# Side-chain changes at the interface of a minibinder with peptide deformylase

A cysteine that helps hold the catalytic metal marks the site studied here on bacterial peptide deformylase, the enzyme that removes the formyl group from newly made proteins. All structures and binding outcomes below were predictions, with no experimental measurements behind them.

Target sequence: MSLLNIRVYPDPILKEKIPESNIADEQLIKYFKIMPEIMYDNNGAGLAAPQIGIKERIITLDVGDGLLFMINPIIVEKSKEEETDEEGCLSVPGTYLDIIRSKSVTVEYYDEKLKKRSKKLKELAARAVQHEIDHLNGIIILDRVDRKTRLKAEMEYMDYIKKRY

Starting binder, 70 residues: QEEDFSSFFFRKHQPEVQLKIAFNAIERGDTDLAEKILSQLRETELSPEHAELLREAVERFEKLRRAQRQ

In silico complex, binder last:
């Protein structure tokens, strides 16, 4: 399990919009064992399946309020109130950017028992779920800032990665 | 020297989030997760407040581990 590598920018899978997962496929629940372990191993508060090379609409998150596992998560409501806060990403290591998100969202999804759920998330959990759903749509934090900020961050990131790898 | 991959997602919230995860894992008896998170926190620079909470979490973890051996 710790052998699965986090896919990092500019890996093409991070740009892909992932198709809807087939909830009739009971094999999807095997990721409930795999994904949280990888998330915790990497000090992450969230993880999306594409980040480990899996083309399913599955995310996990834990911001200290308990583990959430979501298949086919869809945001059905967003607060008009927004907040800017710093985000990092396991797939863009060493990069931190100020990202605007809705302060609360309501998410519909299927859980690890393949049961349909609806949950209102606030603050850090709301930010986390918006970040992870972005990954399912081929969106990373570099896509959420203006061009000047992105170019600077990309230059610093490429230098950082070159020195590490 | 300070080049690490430790900071994820919510860098300034990370110690608080990890401490909550550790206390939750201890409360439900998940010693594998608790040990993992506590080990990660020991490698993190912590405020005095978070360091005190880490000491409390370690004490609870050790108590839990002793109870499970009986």
């Amino acid at each position: 399990m710790s052998l699965l590598n986090i896919r990092v920018y500019p890996d093409p899978i991070l740009k892909e919009k992932i198709p809807e997962s087939n909830i009739a496929d009971e094999q999807l629940i095997k990721y409930f064992k795999i994904m949280p372990e990888i998330m915790y191993d990497n000090n992450g508060a969230g993880l999306a399946a594409p980040q480990i090379g899996i083309k399913e609409r599955i995310i996990t998150l834990d911001v200290g309020d308990g583990l959430l596992f979501m298949i086919n998560p869809i945001i059905v409501e967003k607060s008009k109130e927004e907040e800017t806060d710093e985000e990092g990403c396991l797939s863009v290591p060493g990069t931190y950017l100020d990202i605007i998100r809705s302060k609360s969202v309501t998410v519909e999804y299927y859980d690890e028992k393949l049961k349909k759920r609806s949950k209102k998330l606030k603050e850090l959990a709301a930010r986390a779920v918006q970040h992870e759903i972005d990954h399912l749509n081929g969106i990373i934090i570099l896509d959420r800032v203006d061009r000047k900020t992105r170019l600077k961050a990309e230059m610093e990131y490429m230098d950082y990665i070159k020195k590490r790898y | 020297q300070e080049e690490d991959f430790s900071s994820f997602f919510f860098r300034k919230h990370q110690p608080e989030v990890q401490l909550k995860i550790a206390f939750n894992a201890i409360e439900r008896g998940d010693t594998d997760l608790a040990e993992k998170i506590l080990s990660q926190l020991r490698e993190t620079e912590l405020s005095p407040e978070h360091a005190e909470l880490l000491r409390e979490a370690v004490e609870r973890f050790e108590k839990l581990r002793r109870a499970q051996r009986q």

In the starting model, a binder loop ran beside the target segment carrying that cysteine, C89, and two binder helices lay against the region around target Y40, N43 and V63. Mutations always refer to the binder. Each trial was made from, and compared with, the current lead, initially the starting design.

## 1. D4N, S7M and L33S

D4N, S7M and L33S on the binder sent predicted binding down against the current lead. The new loop residues only grazed the target. In the second helix, L33 had rested on target Y40, whereas serine made no lasting contact, and binder K36 and Q40 also lost contacts with that tyrosine. Loss of cover on the ring may explain the decline.

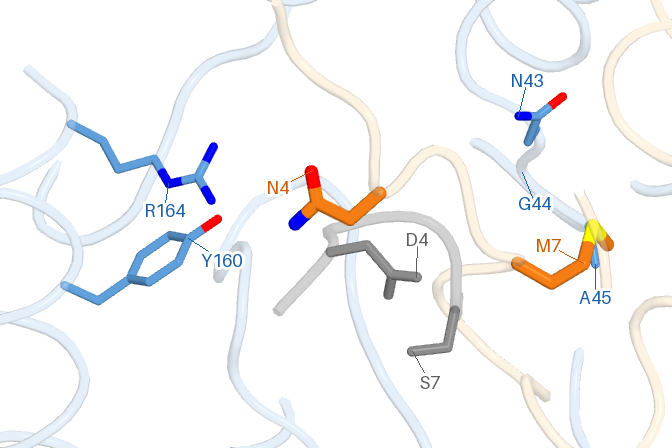
S7M and D4N near target N43, Y160 and R164, with the old binder laid onto the new pose; in all close-ups, old side chains are gray, new ones orange and target residues blue. Here and below, any dashes link polar atoms that lie close in one sampled model; only those that persist from model to model count as bonds in the text.

## 2. S7L, F10A and K20W

S7L, F10A and K20W probably impaired binding severely, as no reliable complex was predicted. F10 had packed against target A45, L124, R127 and A128, a span that alanine could hardly cover. A bulky tryptophan also replaced K20 beside target G64, so the cause remained uncertain.

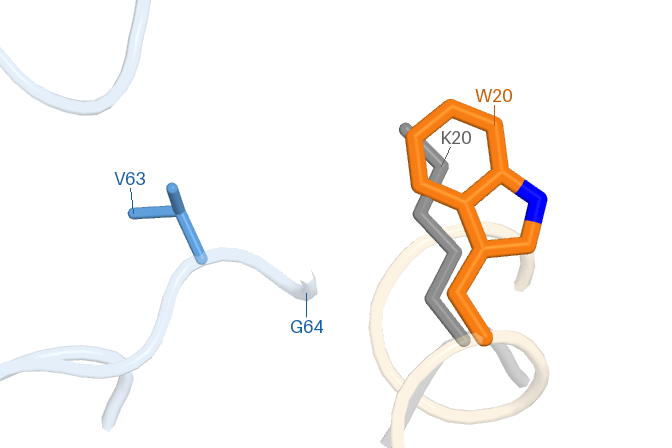
K20W beside target V63 and G64, with the variant laid onto the earlier design's pose.

## 3. N24H and K36H

With N24H and K36H, predicted affinity diminished. N24 had hydrogen-bonded to the backbone of target G64, which histidine merely brushed. H36 hydrogen-bonded to target Y40 and D41 but gave up lysine's salt bridge to D41. A new salt bridge from binder K20 to target D65 apparently did not compensate.

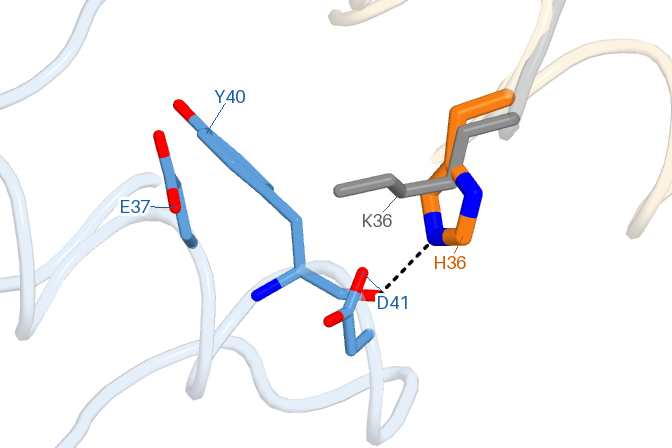
K36H with target E37, Y40 and D41.

## 4. F8V, F9H and F10L

With F8V, F9H and F10L present, the binder's grip was expected to hold. V8 still packed on target N43 and added G44. H9 preserved phenylalanine's contacts with target A45 and H131 and its backbone hydrogen bond to G88. L10 kept target A45 and R127 but lost L124 and A128. The loop thus seemed not to need its three phenylalanines.

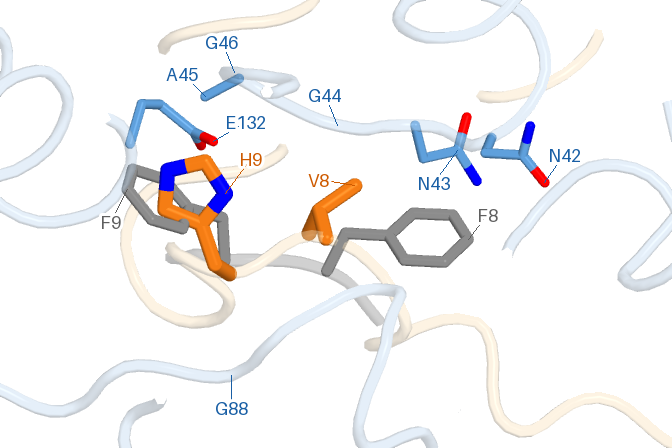
F9H and F8V near target N43, G44, A45 and G88.

## 5. F9Y, I21T and L33W

F9Y, I21T and L33W likely disfavored complex formation strongly; the model found no dependable binding arrangement. Tyrosine added a hydroxyl to the ring that had sat against target A45, A128 and H131. The other mutations altered both aliphatic residues on target Y40, one becoming polar and the other much larger. Any of these could have been responsible.

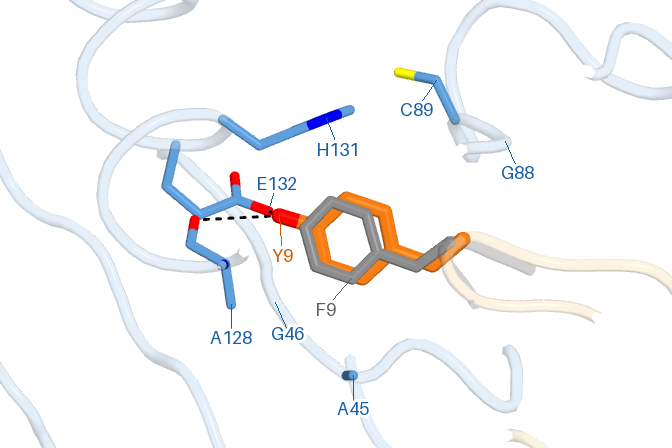
F9Y among target A45, G88, A128, H131 and E132.

## 6. Q18N and I37K

Q18N and I37K on the binder brought predicted binding up, and this variant became the current lead. N18 kept the hydrogen bond to target N43 with a shorter side chain. I37 had scarcely reached target Y40, whereas K37 packed against it, plausibly because lysine's long hydrocarbon stem can lie along a ring while its charge stays exposed. The backbone of binder F8 also gained a hydrogen bond to target Y96. Neither mutation was tested alone.

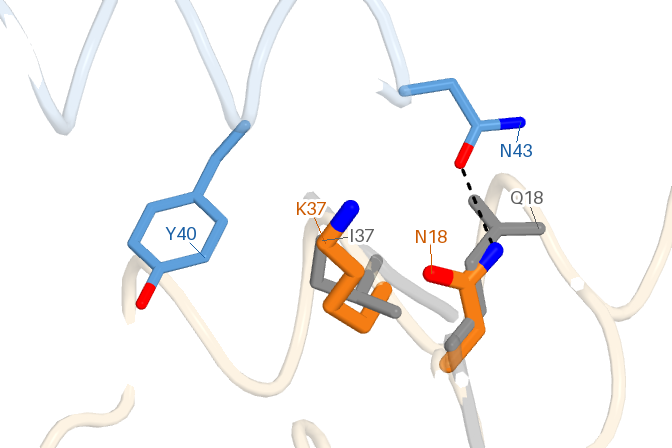
I37K and Q18N beside target Y40 and N43.

## 7. S7H and V17I

S7H and V17I probably made little difference to modelled binding. H7 added target L90 to serine's contact with P93, and I17 added target L124 to valine's contact with V63. The broader packing brought no clear benefit, and neither mutation was kept.

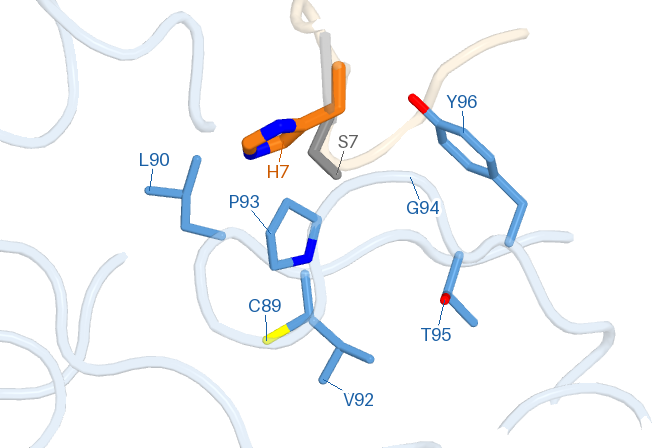
S7H beside target L90, P93 and Y96.

## 8. F9Y, L33M and K36F

After F9Y, L33M and K36F, computed affinity was greatly diminished. Y9 retained the backbone bond to target G88 but lost the packing on A45, A128 and H131, suggesting a poorly seated ring. Binder F8 lost its contacts with target N43 and Y96. M33 and F36 still touched target Y40, but phenylalanine could not form the salt bridge to D41.

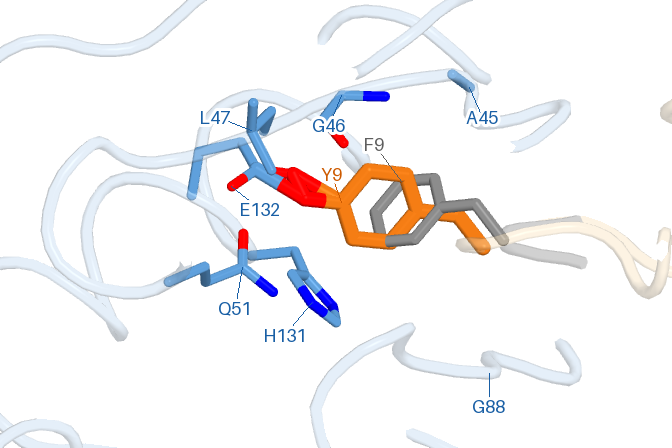
F9Y near target A45, G88, H131 and E132.

## 9. F9L, N18G and I21M

Given F9L, N18G and I21M, the binder's hold was predicted to loosen. L9 kept target A45, H131 and the G88 bond but lost A128, while M21 matched isoleucine's contacts with target Y40 and D62. Glycine at 18 removed the hydrogen bond to target N43 and may have destabilized the first helix. The bond from binder F8 to target Y96 also disappeared.

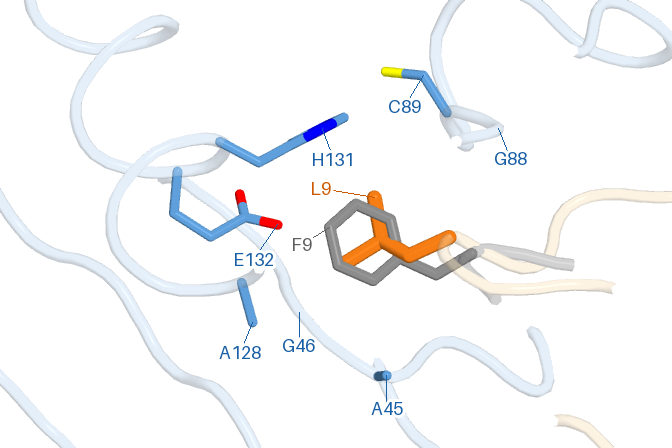
F9L among target A45, G88, A128 and H131.

## 10. R11K and K37Q

R11K and K37Q likely disfavored complex formation, according to the prediction. K11 still packed on target Y96 but lost the salt bridge to E86, perhaps lacking arginine's reach and broad charged group. Q37 only skimmed target Y40, where lysine had packed.

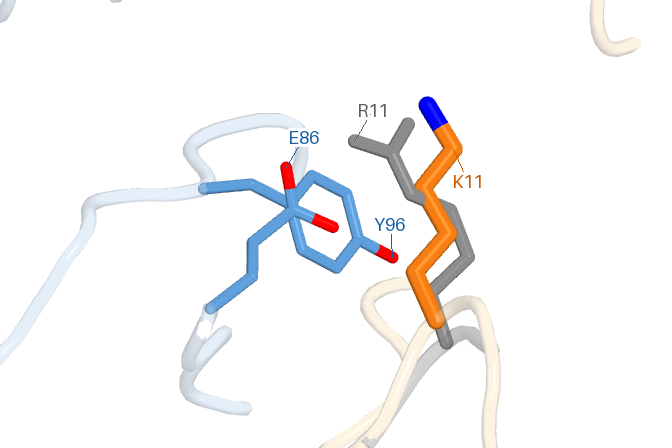
R11K with target E86 and Y96.

## 11. F9Y, F10L and Q40Y

F9Y, F10L and Q40Y on the binder moved predicted binding down. This time Y9 kept phenylalanine's contacts, but L10 retained only target A45. Tyrosine at binder position 40 lost glutamine's hydrogen bond to the backbone of target Y40, and binder N18 released target N43. Binder K37 picked up bonds to both partners, apparently without offsetting the losses.

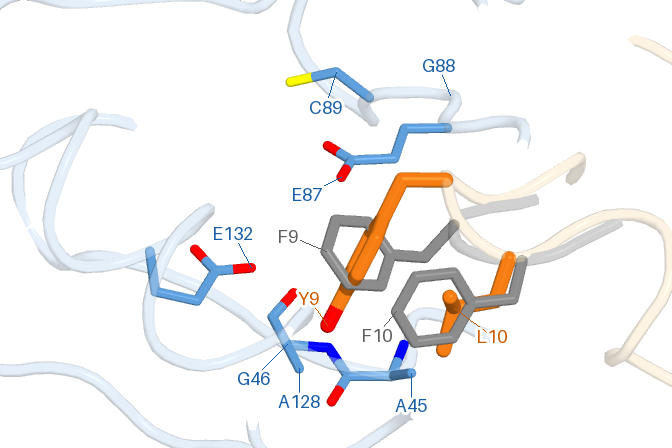
F9Y and F10L near target A45, G88, A128 and E132.

## 12. E3W and F8H

E3W and F8H probably had no real effect on predicted binding. E3 had made no stable contact, and tryptophan just brushed target R164. H8 gave up the packing on target N43 and the backbone bond to Y96, suggesting that these were dispensable. The current lead stood.

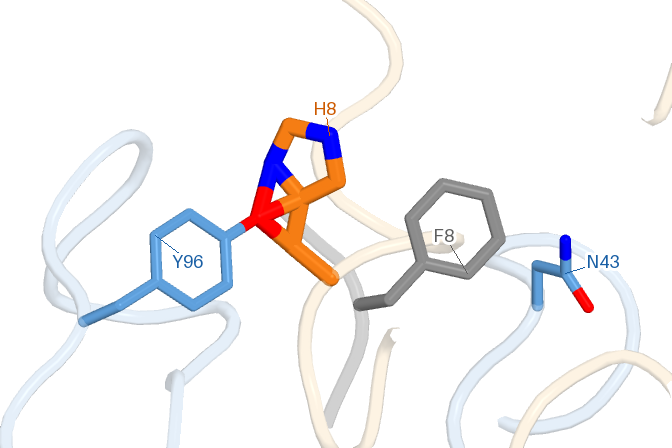
F8H with target N43 and Y96.

## 13. F8D and I21Y

Under F8D and I21Y, expected affinity fell sharply, and no trustworthy complex emerged. Aspartate brought a negative charge to the loop near a site rich in acidic residues. Tyrosine may have been too large for the place isoleucine had occupied against target Y40 and D62. The two effects could not be separated.

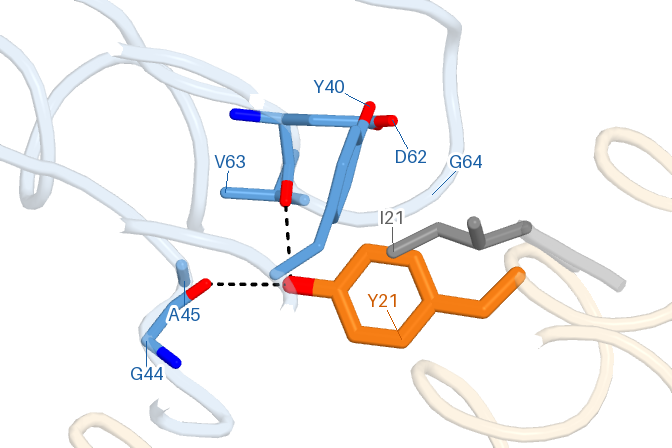
I21Y near target Y40, D62, V63 and G64.

## 14. F8T and L33E

With F8T and L33E in place, the hold on the target was expected to loosen greatly. T8 only grazed target N43 and Y96, though a similar loss had been tolerated with histidine. E33 still packed on target Y40, but binder K36 no longer did. Placing a carboxylate beside that ring, near target E37 and D41, was a plausible but unproven cause.

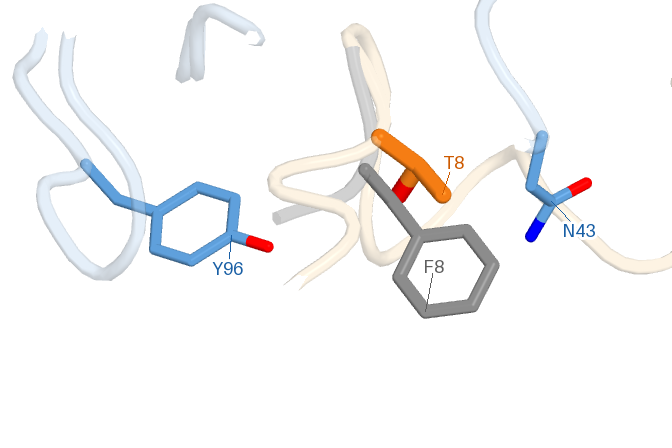
F8T with target N43 and Y96.

## 15. F9T, K36R and K37M

F9T, K36R and K37M likely made the modelled complex less favorable. R36 formed salt bridges with target E37 and D41, and M37 maintained packing on target Y40. The short, branched T9, however, lost all of phenylalanine's contacts, including the backbone bond to target G88, which probably outweighed the added charge pairing.

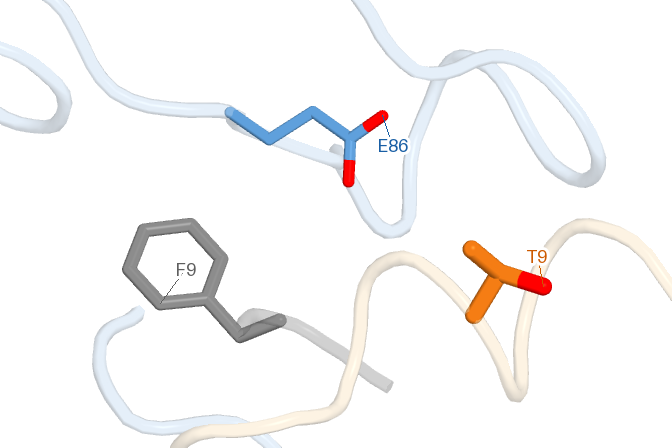
F9T near target E86, with the old binder laid onto the new pose.

## 16. S6D, S7Q and V17I

S6D, S7Q and V17I on the binder left predicted binding flat, and none was kept. D6 lost serine's backbone bond to target Y96, while Q7 spread from target P93 onto C89, L90 and Y96 and bonded to the G94 and T95 backbone. I17 stayed on target V63. Gains and losses may have cancelled.

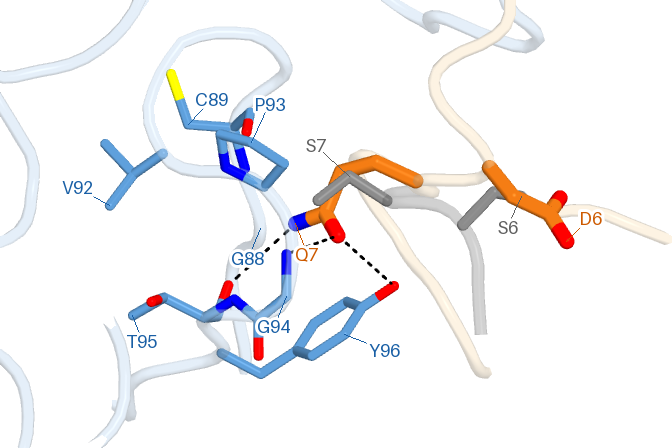
S7Q and S6D near target C89, P93, G94, T95 and Y96.

## 17. E3D, F8G and K36M

E3D, F8G and K36M probably left computed binding much the same, and the current lead remained. G8 kept the backbone bond to target Y96 without a side chain. M36 preserved packing on target Y40 and D41 but not the salt bridge, a loss perhaps balanced by a new one between binder D3 and target R164.

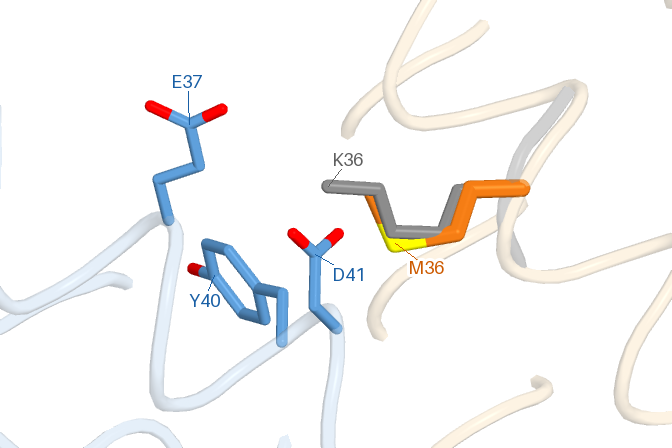
K36M with target E37, Y40 and D41.

## 18. F8G, F9L and V17I

With F8G, F9L and V17I, predicted affinity improved, and all three were carried forward. G8 touched the target only lightly. L9 exchanged target A45 for E87 while keeping A128, H131 and the G88 bond. I17 bridged target V63 and L124, and binder K37 gained a bond to the backbone of target Y40. Each mutation had appeared earlier without a gain, so the combination may have mattered, with glycine perhaps letting the loop settle around leucine.

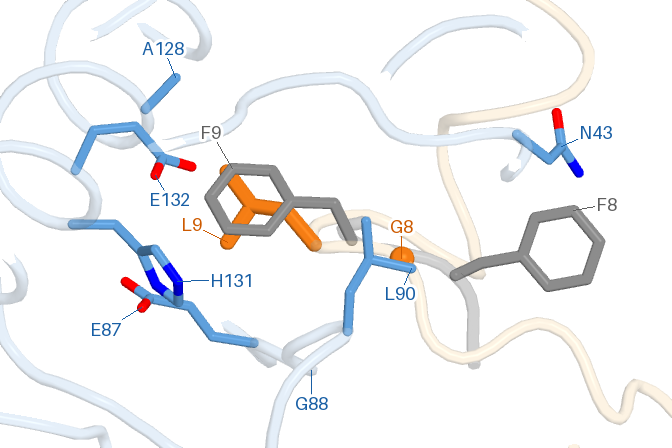
F9L and F8G near target E87, G88, A128 and H131.

## Final design and requirements of the site

The best design came from trial 18 and carried F8G, F9L, V17I, Q18N and I37K. Its interface was modelled with confidence, and its predicted binding was far better than that of the start.

Final sequence: QEEDFSSGLFRKHQPEINLKIAFNAIERGDTDLAEKKLSQLRETELSPEHAELLREAVERFEKLRRAQRQ

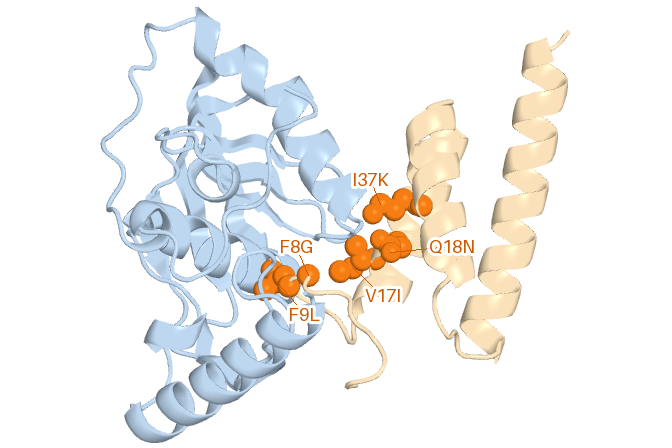
The final complex, with the target pale blue, the binder pale orange and side chains that differ from the start shown as orange spheres.

Because mutations came in groups, preferences at single positions were inferences. In the binder loop, the predictions favored leucine or phenylalanine at 9, against target A128 and H131, with its backbone bonded to G88. They favored phenylalanine at 10, against target A45, L124, R127 and A128, and arginine at 11, paired with target E86. Position 8 needed no side chain.

Along the helices, the predictions favored binder I21 and L33 and the stems of K36 and K37 around target Y40, with a branched aliphatic residue at 17 on target V63. Binder N18, N24 and Q40 supplied amide hydrogen bonds to target N43 and the backbones of G64 and Y40.

The changes to avoid, each seen only in variants predicted to bind worse, were tyrosine or threonine at 9, alanine at 10, lysine at 11, glycine at 18, aspartate or threonine at 8, and the replacements tried for I21 and L33.